The target is a DUF2190 family protein from unclassified Ignavibacteriota.

Target sequence: MPINNQTYNPLMTLTVVAGEALPANRFVDYSGNLCSAAKAALGATEIAWNNGDTASIITLGIAIVETADDFYKGDVVCTGANGKAANQSGSDPVVGRALDDASSGNYLRVLLTH

Starting antibody Fv, with heavy (HC) and light (LC) chains each numbered sequentially: VH: QVQLQESGPGLVAPSQSLSITCTVSGFSLTRSNINWVRQPPGKGLEWLGMIGMDGGTVYNSALKSRLSISKDNSKSQVFLKMNSLHTDDTARYYCARIDKGLMLYWGQGTTLTVSS VL: DIVLTQSPASLSASVGETVTITCRASGNINKELAWYQQKQGKSPQLLVYYAYLLEDGVPSRFSGSGSGTQYSLKINSLQPEDFGSYYCQHDHNNLWTFGGGTKLEIK

Modelled complex:
Amino acid sequence: MPINNQTYNPLMTLTVVAGEALPANRFVDYSGNLCSAAKAALGATEIAWNNGDTASIITLGIAIVETADDFYKGDVVCTGANGKAANQSGSDPVVGRALDDASSGNYLRVLLTH
Amino acid sequence: QVQLQESGPGLVAPSQSLSITCTVSGFSLTRSNINWVRQPPGKGLEWLGMIGMDGGTVYNSALKSRLSISKDNSKSQVFLKMNSLHTDDTARYYCARIDKGLMLYWGQGTTLTVSS
Amino acid sequence: DIVLTQSPASLSASVGETVTITCRASGNINKELAWYQQKQGKSPQLLVYYAYLLEDGVPSRFSGSGSGTQYSLKINSLQPEDFGSYYCQHDHNNLWTFGGGTKLEIK
């Protein structure tokens, strides 16, 4: 189960009824919608979901999330437009920490913090 | 307070080169991506290119051969250079900060006229 | 590359009317569409992102909708400050594109 000697097992997934179509690798809010920029997230999708699906959301552990900003390893991760990962502005709610360097328009491993 | 301000030559002859400077304040260019957008008189917005926090660039494919975007992080300045100007390059030129994948902060723009 | 086609190119309306502007994408953009307002002589300002989410401070009389390739911006009960130009915008992999714009004029 380890990847690179890390305990990587999606430690918790929760289900939510998708309030809209949800793309893979995006932050989702507590209502089952794609997360708004600078808001608290329930977690992230691993795969895409249709409106009305009982979606499985990764809430603990490491999720892969598409980036809206550039990241260096260890950077604070917040939500951005379209449920993507963004840098923190001001007191934006933190959703995790970056495990990789990643350019915008790419993918990032996020260590979720709840 | 986040601010961007464009400055440029105003009037340039055809076939010459353009250099426009975007001076920023209230944030660091080491942590922000910047877009350049232009708008010909009476026409729509046209994306020109982007420069990332790390200095990487992406350009509008139609203009790529004539465009160069660079920056100086220590001076808080982003530079747009365009070669081989045409009268069709007459436009208002904007820089905008990308924040969370959104163009939330725009400069007021600077007008370039390309005329003999 | 995604091409955005806005309609109408111009629109005349009176204060208090409700108007709808459309934006069609050349391929599925999965609601990754923003709307900008540009008042005469001013810089563009973001109104809507992800097809329907209002930017902070934007009046609730603005609403966005759509999915796939078809998107709309609706402005209920037009106010004098709403006249100007409106642009849809999409970005993917750091490539940005705008629609051709819709000029909203007072009748």

All structures and effects here come from comparing computer predictions of the interface, not from measurements.

The first design carries HC D54→Y in CDR-H2, where the aspartate sits near another negative charge, target D70. Predicted binding is essentially unchanged, so the starting Fv remains the parent sequence, the best so far and the basis for the next mutation. The tyrosine hydrogen-bonds to the backbone of target F71 and Y72 and lies against Y72, while HC M53 gains contact with target F71. The contacts don't explain why this brings no benefit.

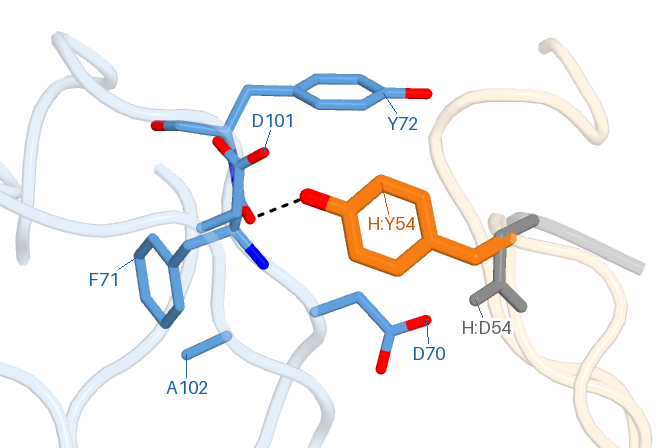
HC D54→Y, with the old side chain in gray, the new one in orange, and target residues including D70, F71 and Y72 in blue. Only one of the repeated predictions is pictured each time, with dashes for its possible hydrogen bonds; only those that persist from model to model count as bonds in the text.

HC L102→F changes a CDR-H3 leucine that rests against target A81. This design underperforms badly in silico and is dropped. No reliable binding pose emerges, so the cause is uncertain, but a rigid aromatic ring may not fit where the smaller leucine does.

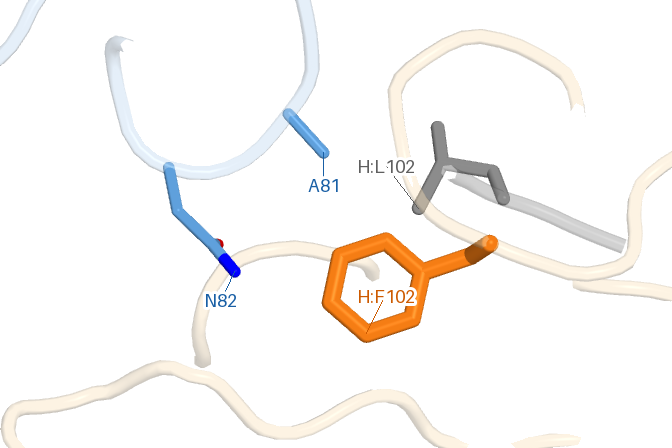
HC L102→F, overlaid on the parent sequence's pose, beside target A81 and N82.

In CDR-L1, LC E32→Q replaces a glutamate that forms salt bridges with target R26 and K84 and touches N82. Predicted binding is far weaker, and the glutamate stays. The variant cannot be placed on the target with confidence. Glutamine has nearly the same shape but no charge, which suggests that the attraction to those two basic residues is what matters.

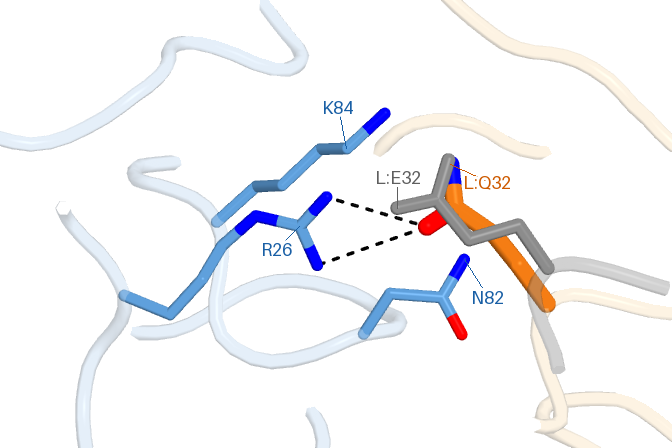
LC E32→Q with target R26, N82 and K84.

LC Y49→Q alters a framework tyrosine that lies against target A37 and A81 and hydrogen-bonds to the A37 backbone. The parent sequence outperforms this design by a wide margin in silico. There is no dependable complex to inspect. Glutamine can still form hydrogen bonds, but it probably cannot cover the two alanines as a broad ring does.

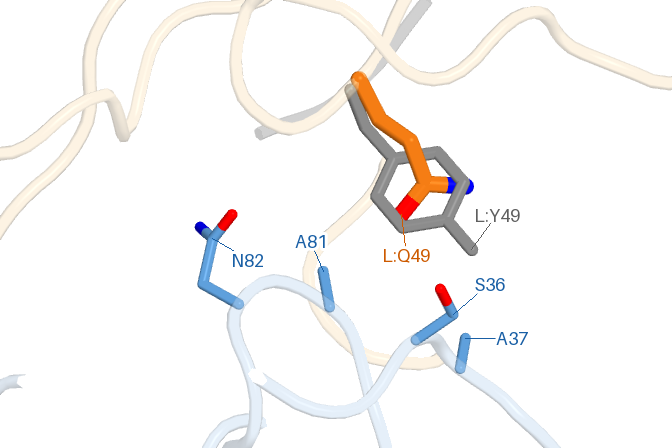
LC Y49→Q near target S36, A37, A81 and N82.

Next is LC N94→F in CDR-L3, where the asparagine hydrogen-bonds to both the backbone and side chain of target S104. The result is much weaker predicted binding, so the mutation is discarded. The pose becomes uncertain. Phenylalanine's side chain can make neither bond, and its bulk may also crowd this target loop.

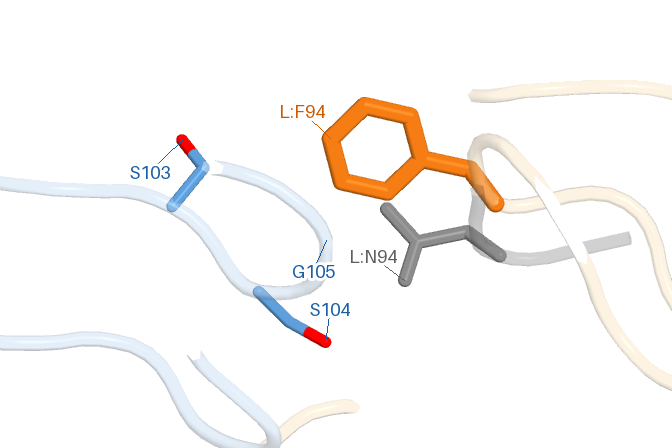
LC N94→F beside target S103, S104 and G105.

HC K100→H changes a well-connected CDR-H3 residue. On the target, the lysine contacts A38, G80 and A86, hydrogen-bonds to S89, forms a salt bridge with D92 and pairs backbone to backbone with A81. The design outperforms in silico and becomes the parent sequence. Histidine keeps the backbone bond, nestles against target A37, G80, A86 and S89, and hydrogen-bonds to D92. Its ring may fit these small residues well enough to make up for the salt bridge, though the contacts alone don't say why it comes out ahead.

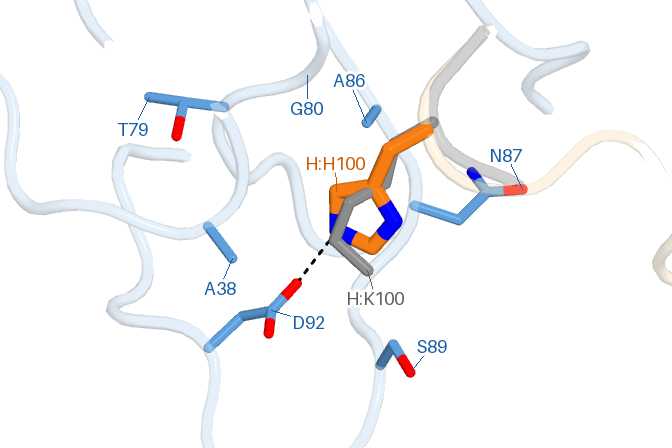
HC K100→H among target A38, G80, A86, S89 and D92.

In CDR-H1, HC N33→R replaces an asparagine that hydrogen-bonds to target D70. Predicted binding is stronger, and the mutation is carried forward with HC H100. The arginine forms a salt bridge with target D69, hydrogen-bonds to S104 and the A68 backbone, and leans on D70 and S104. Elsewhere, LC Y50 loses contact with target E20. A long, positive side chain with several hydrogen-bond donors likely suits this acidic loop.

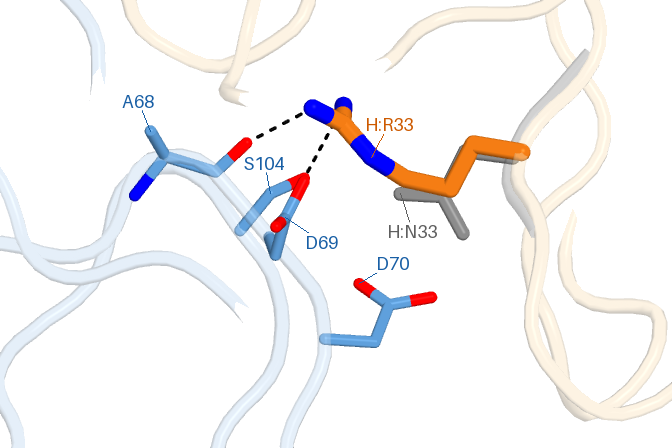
HC N33→R with target A68, D69, D70 and S104.

HC G101→H adds a side chain to a CDR-H3 glycine that only grazes target A68 and D69. In silico, the design falls far behind the parent sequence and is set aside. It has no trustworthy pose. There may be no room for a ring here, or the loop may need backbone angles that glycine adopts most easily.

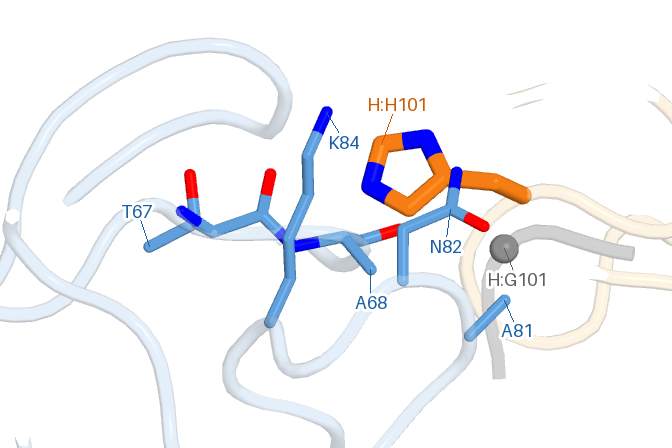
HC G101→H, superimposed on the parent sequence's pose, near target T67, A68, A81, N82 and K84.

HC R31→S shortens a CDR-H1 arginine that pairs with target D75 and lies against Y72. This one underperforms in silico, so the arginine is retained. Serine makes only a glancing contact with target N87, and presumably lacks both the reach and the charge to replace the lost interactions.

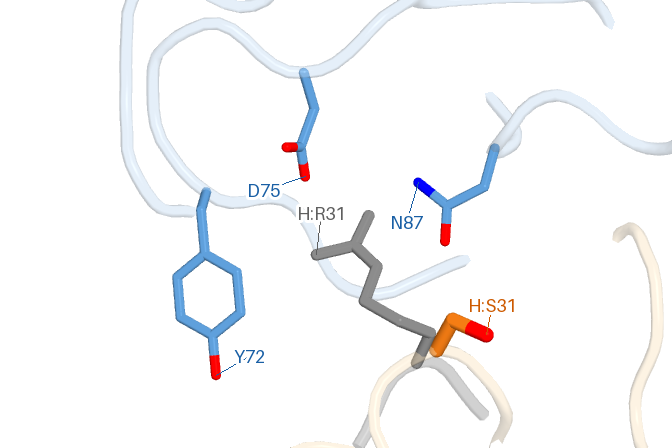
HC R31→S with target Y72, D75 and N87.

HC R33→K exchanges one positive residue for another at the position contacting target A68, D69, D70 and S104. Predicted binding weakens, and the parent sequence stands. Lysine preserves the hydrogen bonds to target S104 and the A68 backbone, along with the packing, but loses the D69 salt bridge. Arginine's broad guanidinium group can probably serve all these partners at once, while lysine's single amine cannot.

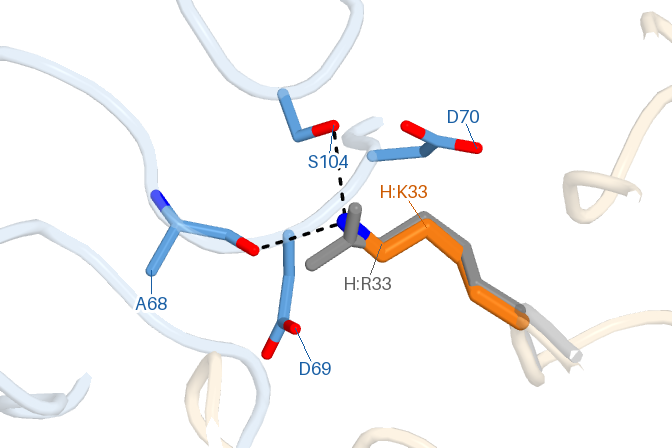
HC R33→K beside target A68, D69, D70 and S104.

HC H100→K restores the original lysine, now alongside HC R33. The outgoing histidine touches target A37, G80, A86 and S89 and hydrogen-bonds to D92 and the A81 backbone. The two versions perform about equally in silico, so histidine stays. Lysine recovers its salt bridge to target D92 and hydrogen bond to S89, and adds a backbone hydrogen bond with D69. Meanwhile, HC D99 comes close to the like charge of target D69. These effects may offset each other, and histidine's earlier advantage seems to depend on the surrounding sequence.

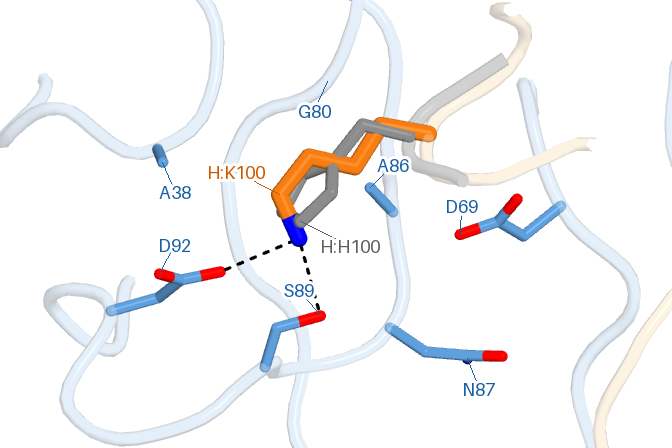
HC H100→K among target A38, D69, A86, S89 and D92.

HC G101→M puts a flexible, nonpolar side chain on the glycine that brushes target A68 and D69. Predicted binding is much weaker, and glycine is kept. As with histidine, no convincing complex results. Two such different replacements behaving alike point to a limit on space or backbone shape.

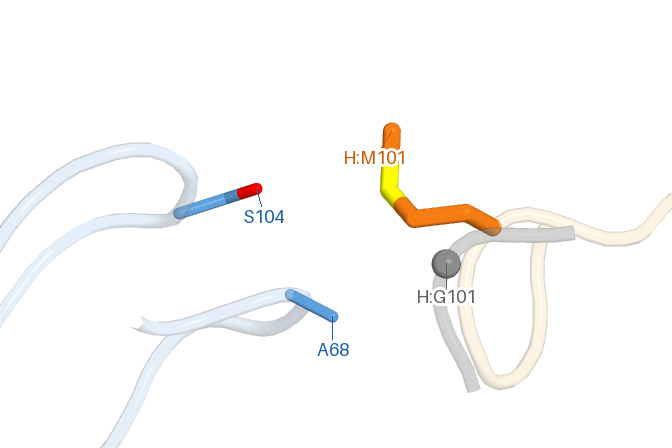
HC G101→M near target A68 and S104.

LC N94→G removes the side chain that touches target S104 and hydrogen-bonds to its backbone and hydroxyl. The design underperforms in silico and is not kept. Glycine makes no lasting contact with the target. Since both glycine and phenylalanine lose ground, asparagine's hydrogen bonds likely contribute, with bulk perhaps adding to the penalty for phenylalanine.

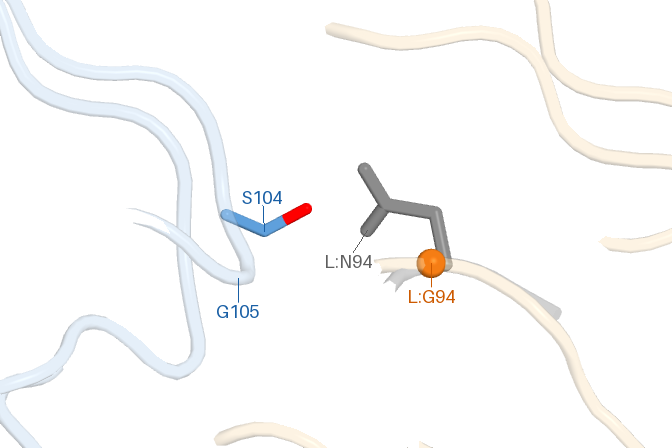
LC N94→G beside target S104 and G105.

In CDR-L2, LC Y52→W enlarges a tyrosine that rests on target E20 and hydrogen-bonds to it. Weaker predicted binding leaves the parent sequence in place. Tryptophan finds no stable contact. LC Y50 takes over both interactions with target E20, while LC Y49 loses its bond to the target A37 backbone. The tyrosine hydroxyl seems better placed for the carboxylate, and the larger ring may disturb its neighbors.

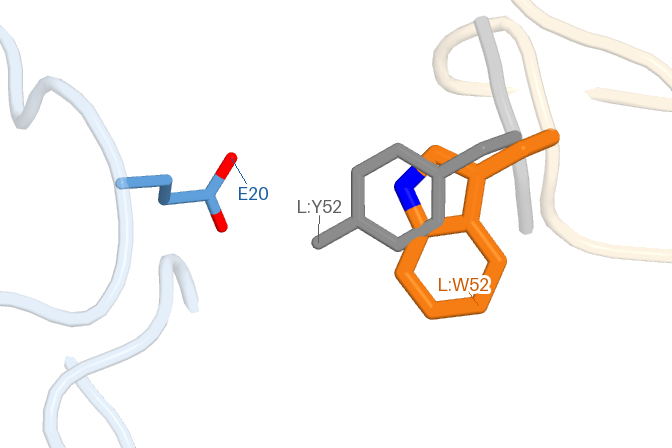
LC Y52→W with target E20.

LC E32→N places a shorter, neutral residue where glutamate bridges target R26 and K84 and contacts N82. It underperforms heavily in silico and is dropped. No reliable pose is found, just as with glutamine. Both amides lack the negative charge, making that the simplest shared explanation.

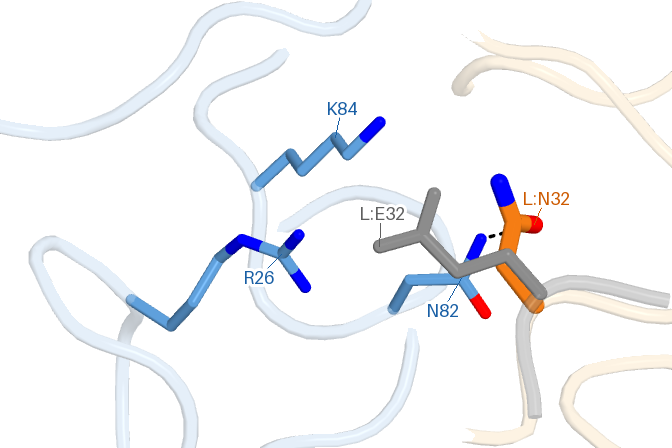
LC E32→N near target R26, N82 and K84.

HC R31→H revisits the arginine that lies against target Y72 and forms a salt bridge with D75. Predicted binding comes out weaker, so arginine remains. Histidine still touches target Y72 but offers D75 only a hydrogen bond. Taken with the serine result, this suggests that the site favors a full positive charge, which histidine mostly lacks at neutral pH.

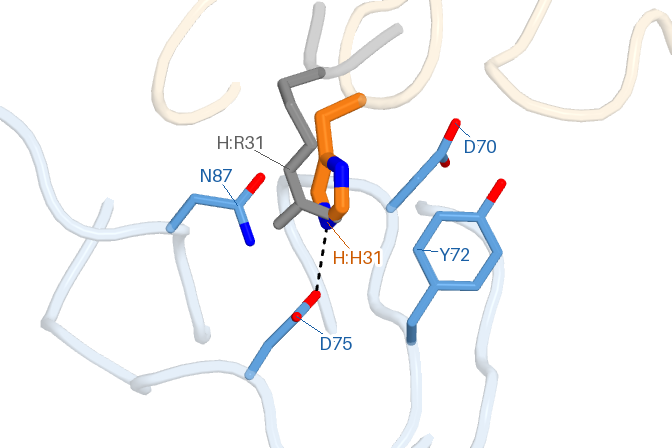
HC R31→H with target D70, Y72, D75 and N87.

HC G52→R adds a long side chain to a CDR-H2 glycine in faint contact with target D70. This design outperforms in silico and takes over as the parent sequence. The arginine forms a salt bridge with target D70 and a hydrogen bond to S104, while HC R33 gives up its packing against that serine but keeps its hydrogen bond. This glycine apparently borders usable space, letting each of the target's neighboring aspartates have its own arginine.

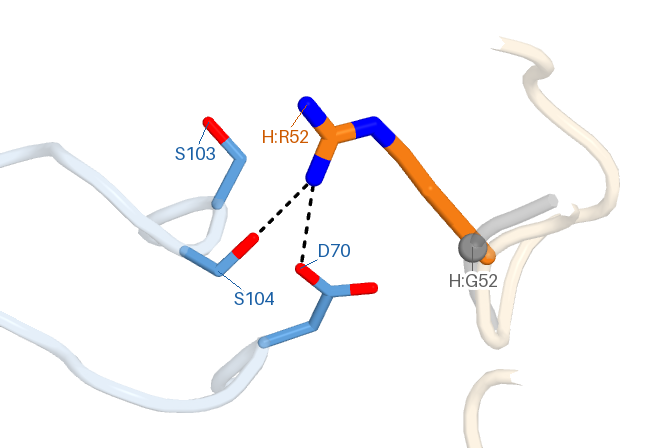
HC G52→R beside target D70, S103 and S104.

HC R33→S trims the arginine that pairs with target D69, touches D70 and hydrogen-bonds to S104 and the A68 backbone. Predicted binding is far weaker, and the mutation is rejected. Serine manages only a hydrogen bond to target D70. HC R52 loses its bonds to target D70 and S104 and settles against S103, and LC Y49 loses its bond to the target A37 backbone. HC R33 therefore seems to help position other contacts as well as making its own.

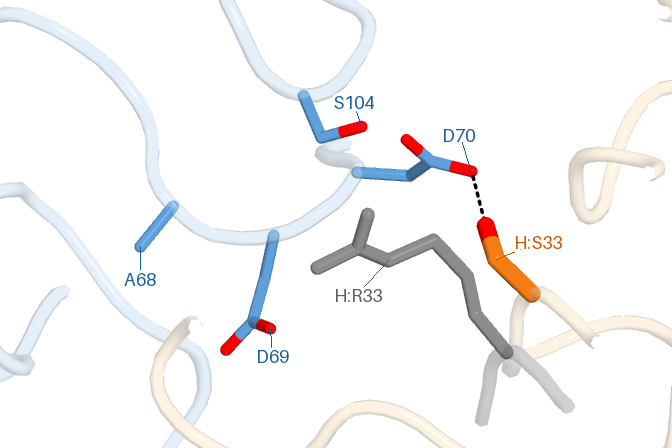
HC R33→S with target A68, D69, D70 and S104.

The best design overall combines HC N33→R, HC G52→R and HC K100→H with an unchanged light chain. Its predicted binding is far stronger than that of the starting Fv, and its interface is modelled with confidence.

Final sequence: VH: QVQLQESGPGLVAPSQSLSITCTVSGFSLTRSRINWVRQPPGKGLEWLGMIRMDGGTVYNSALKSRLSISKDNSKSQVFLKMNSLHTDDTARYYCARIDHGLMLYWGQGTTLTVSS VL: DIVLTQSPASLSASVGETVTITCRASGNINKELAWYQQKQGKSPQLLVYYAYLLEDGVPSRFSGSGSGTQYSLKINSLQPEDFGSYYCQHDHNNLWTFGGGTKLEIK

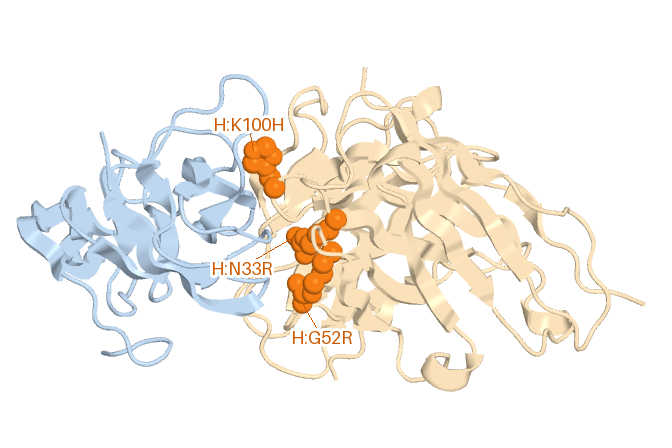
The whole final complex, with the target in pale blue, the binder in pale orange and the side chains that differ from the start as orange spheres.

Against this target, the predictions favor matching charges on side chains that can reach their partners. The target's acidic stretch takes arginines: HC R33 for D69, HC R52 for D70 and HC R31 for D75. Even lysine falls short at HC 33, as does histidine at HC 31. The target's basic pair, R26 and K84, calls for the negative charge of LC E32. At HC 100, histidine and lysine both reach target D92 and bond to the A81 backbone, and they do about equally well alongside HC R33.

Around those charges, the predictions favor a close fit: glycine at HC 101, leucine at HC 102 against target A81, and tyrosine at LC 49 over target A37 and A81. They also favor the hydrogen bonds from LC Y52 to target E20 and from LC N94 to target S104. They argue against neutralizing LC E32, shortening HC R31 or HC R33, and adding bulk at HC 101, HC 102, LC 52 or LC 94. Sparse contact alone is no sign of free space, since HC 52 accepts a long side chain while HC 101 tolerates neither of those tried.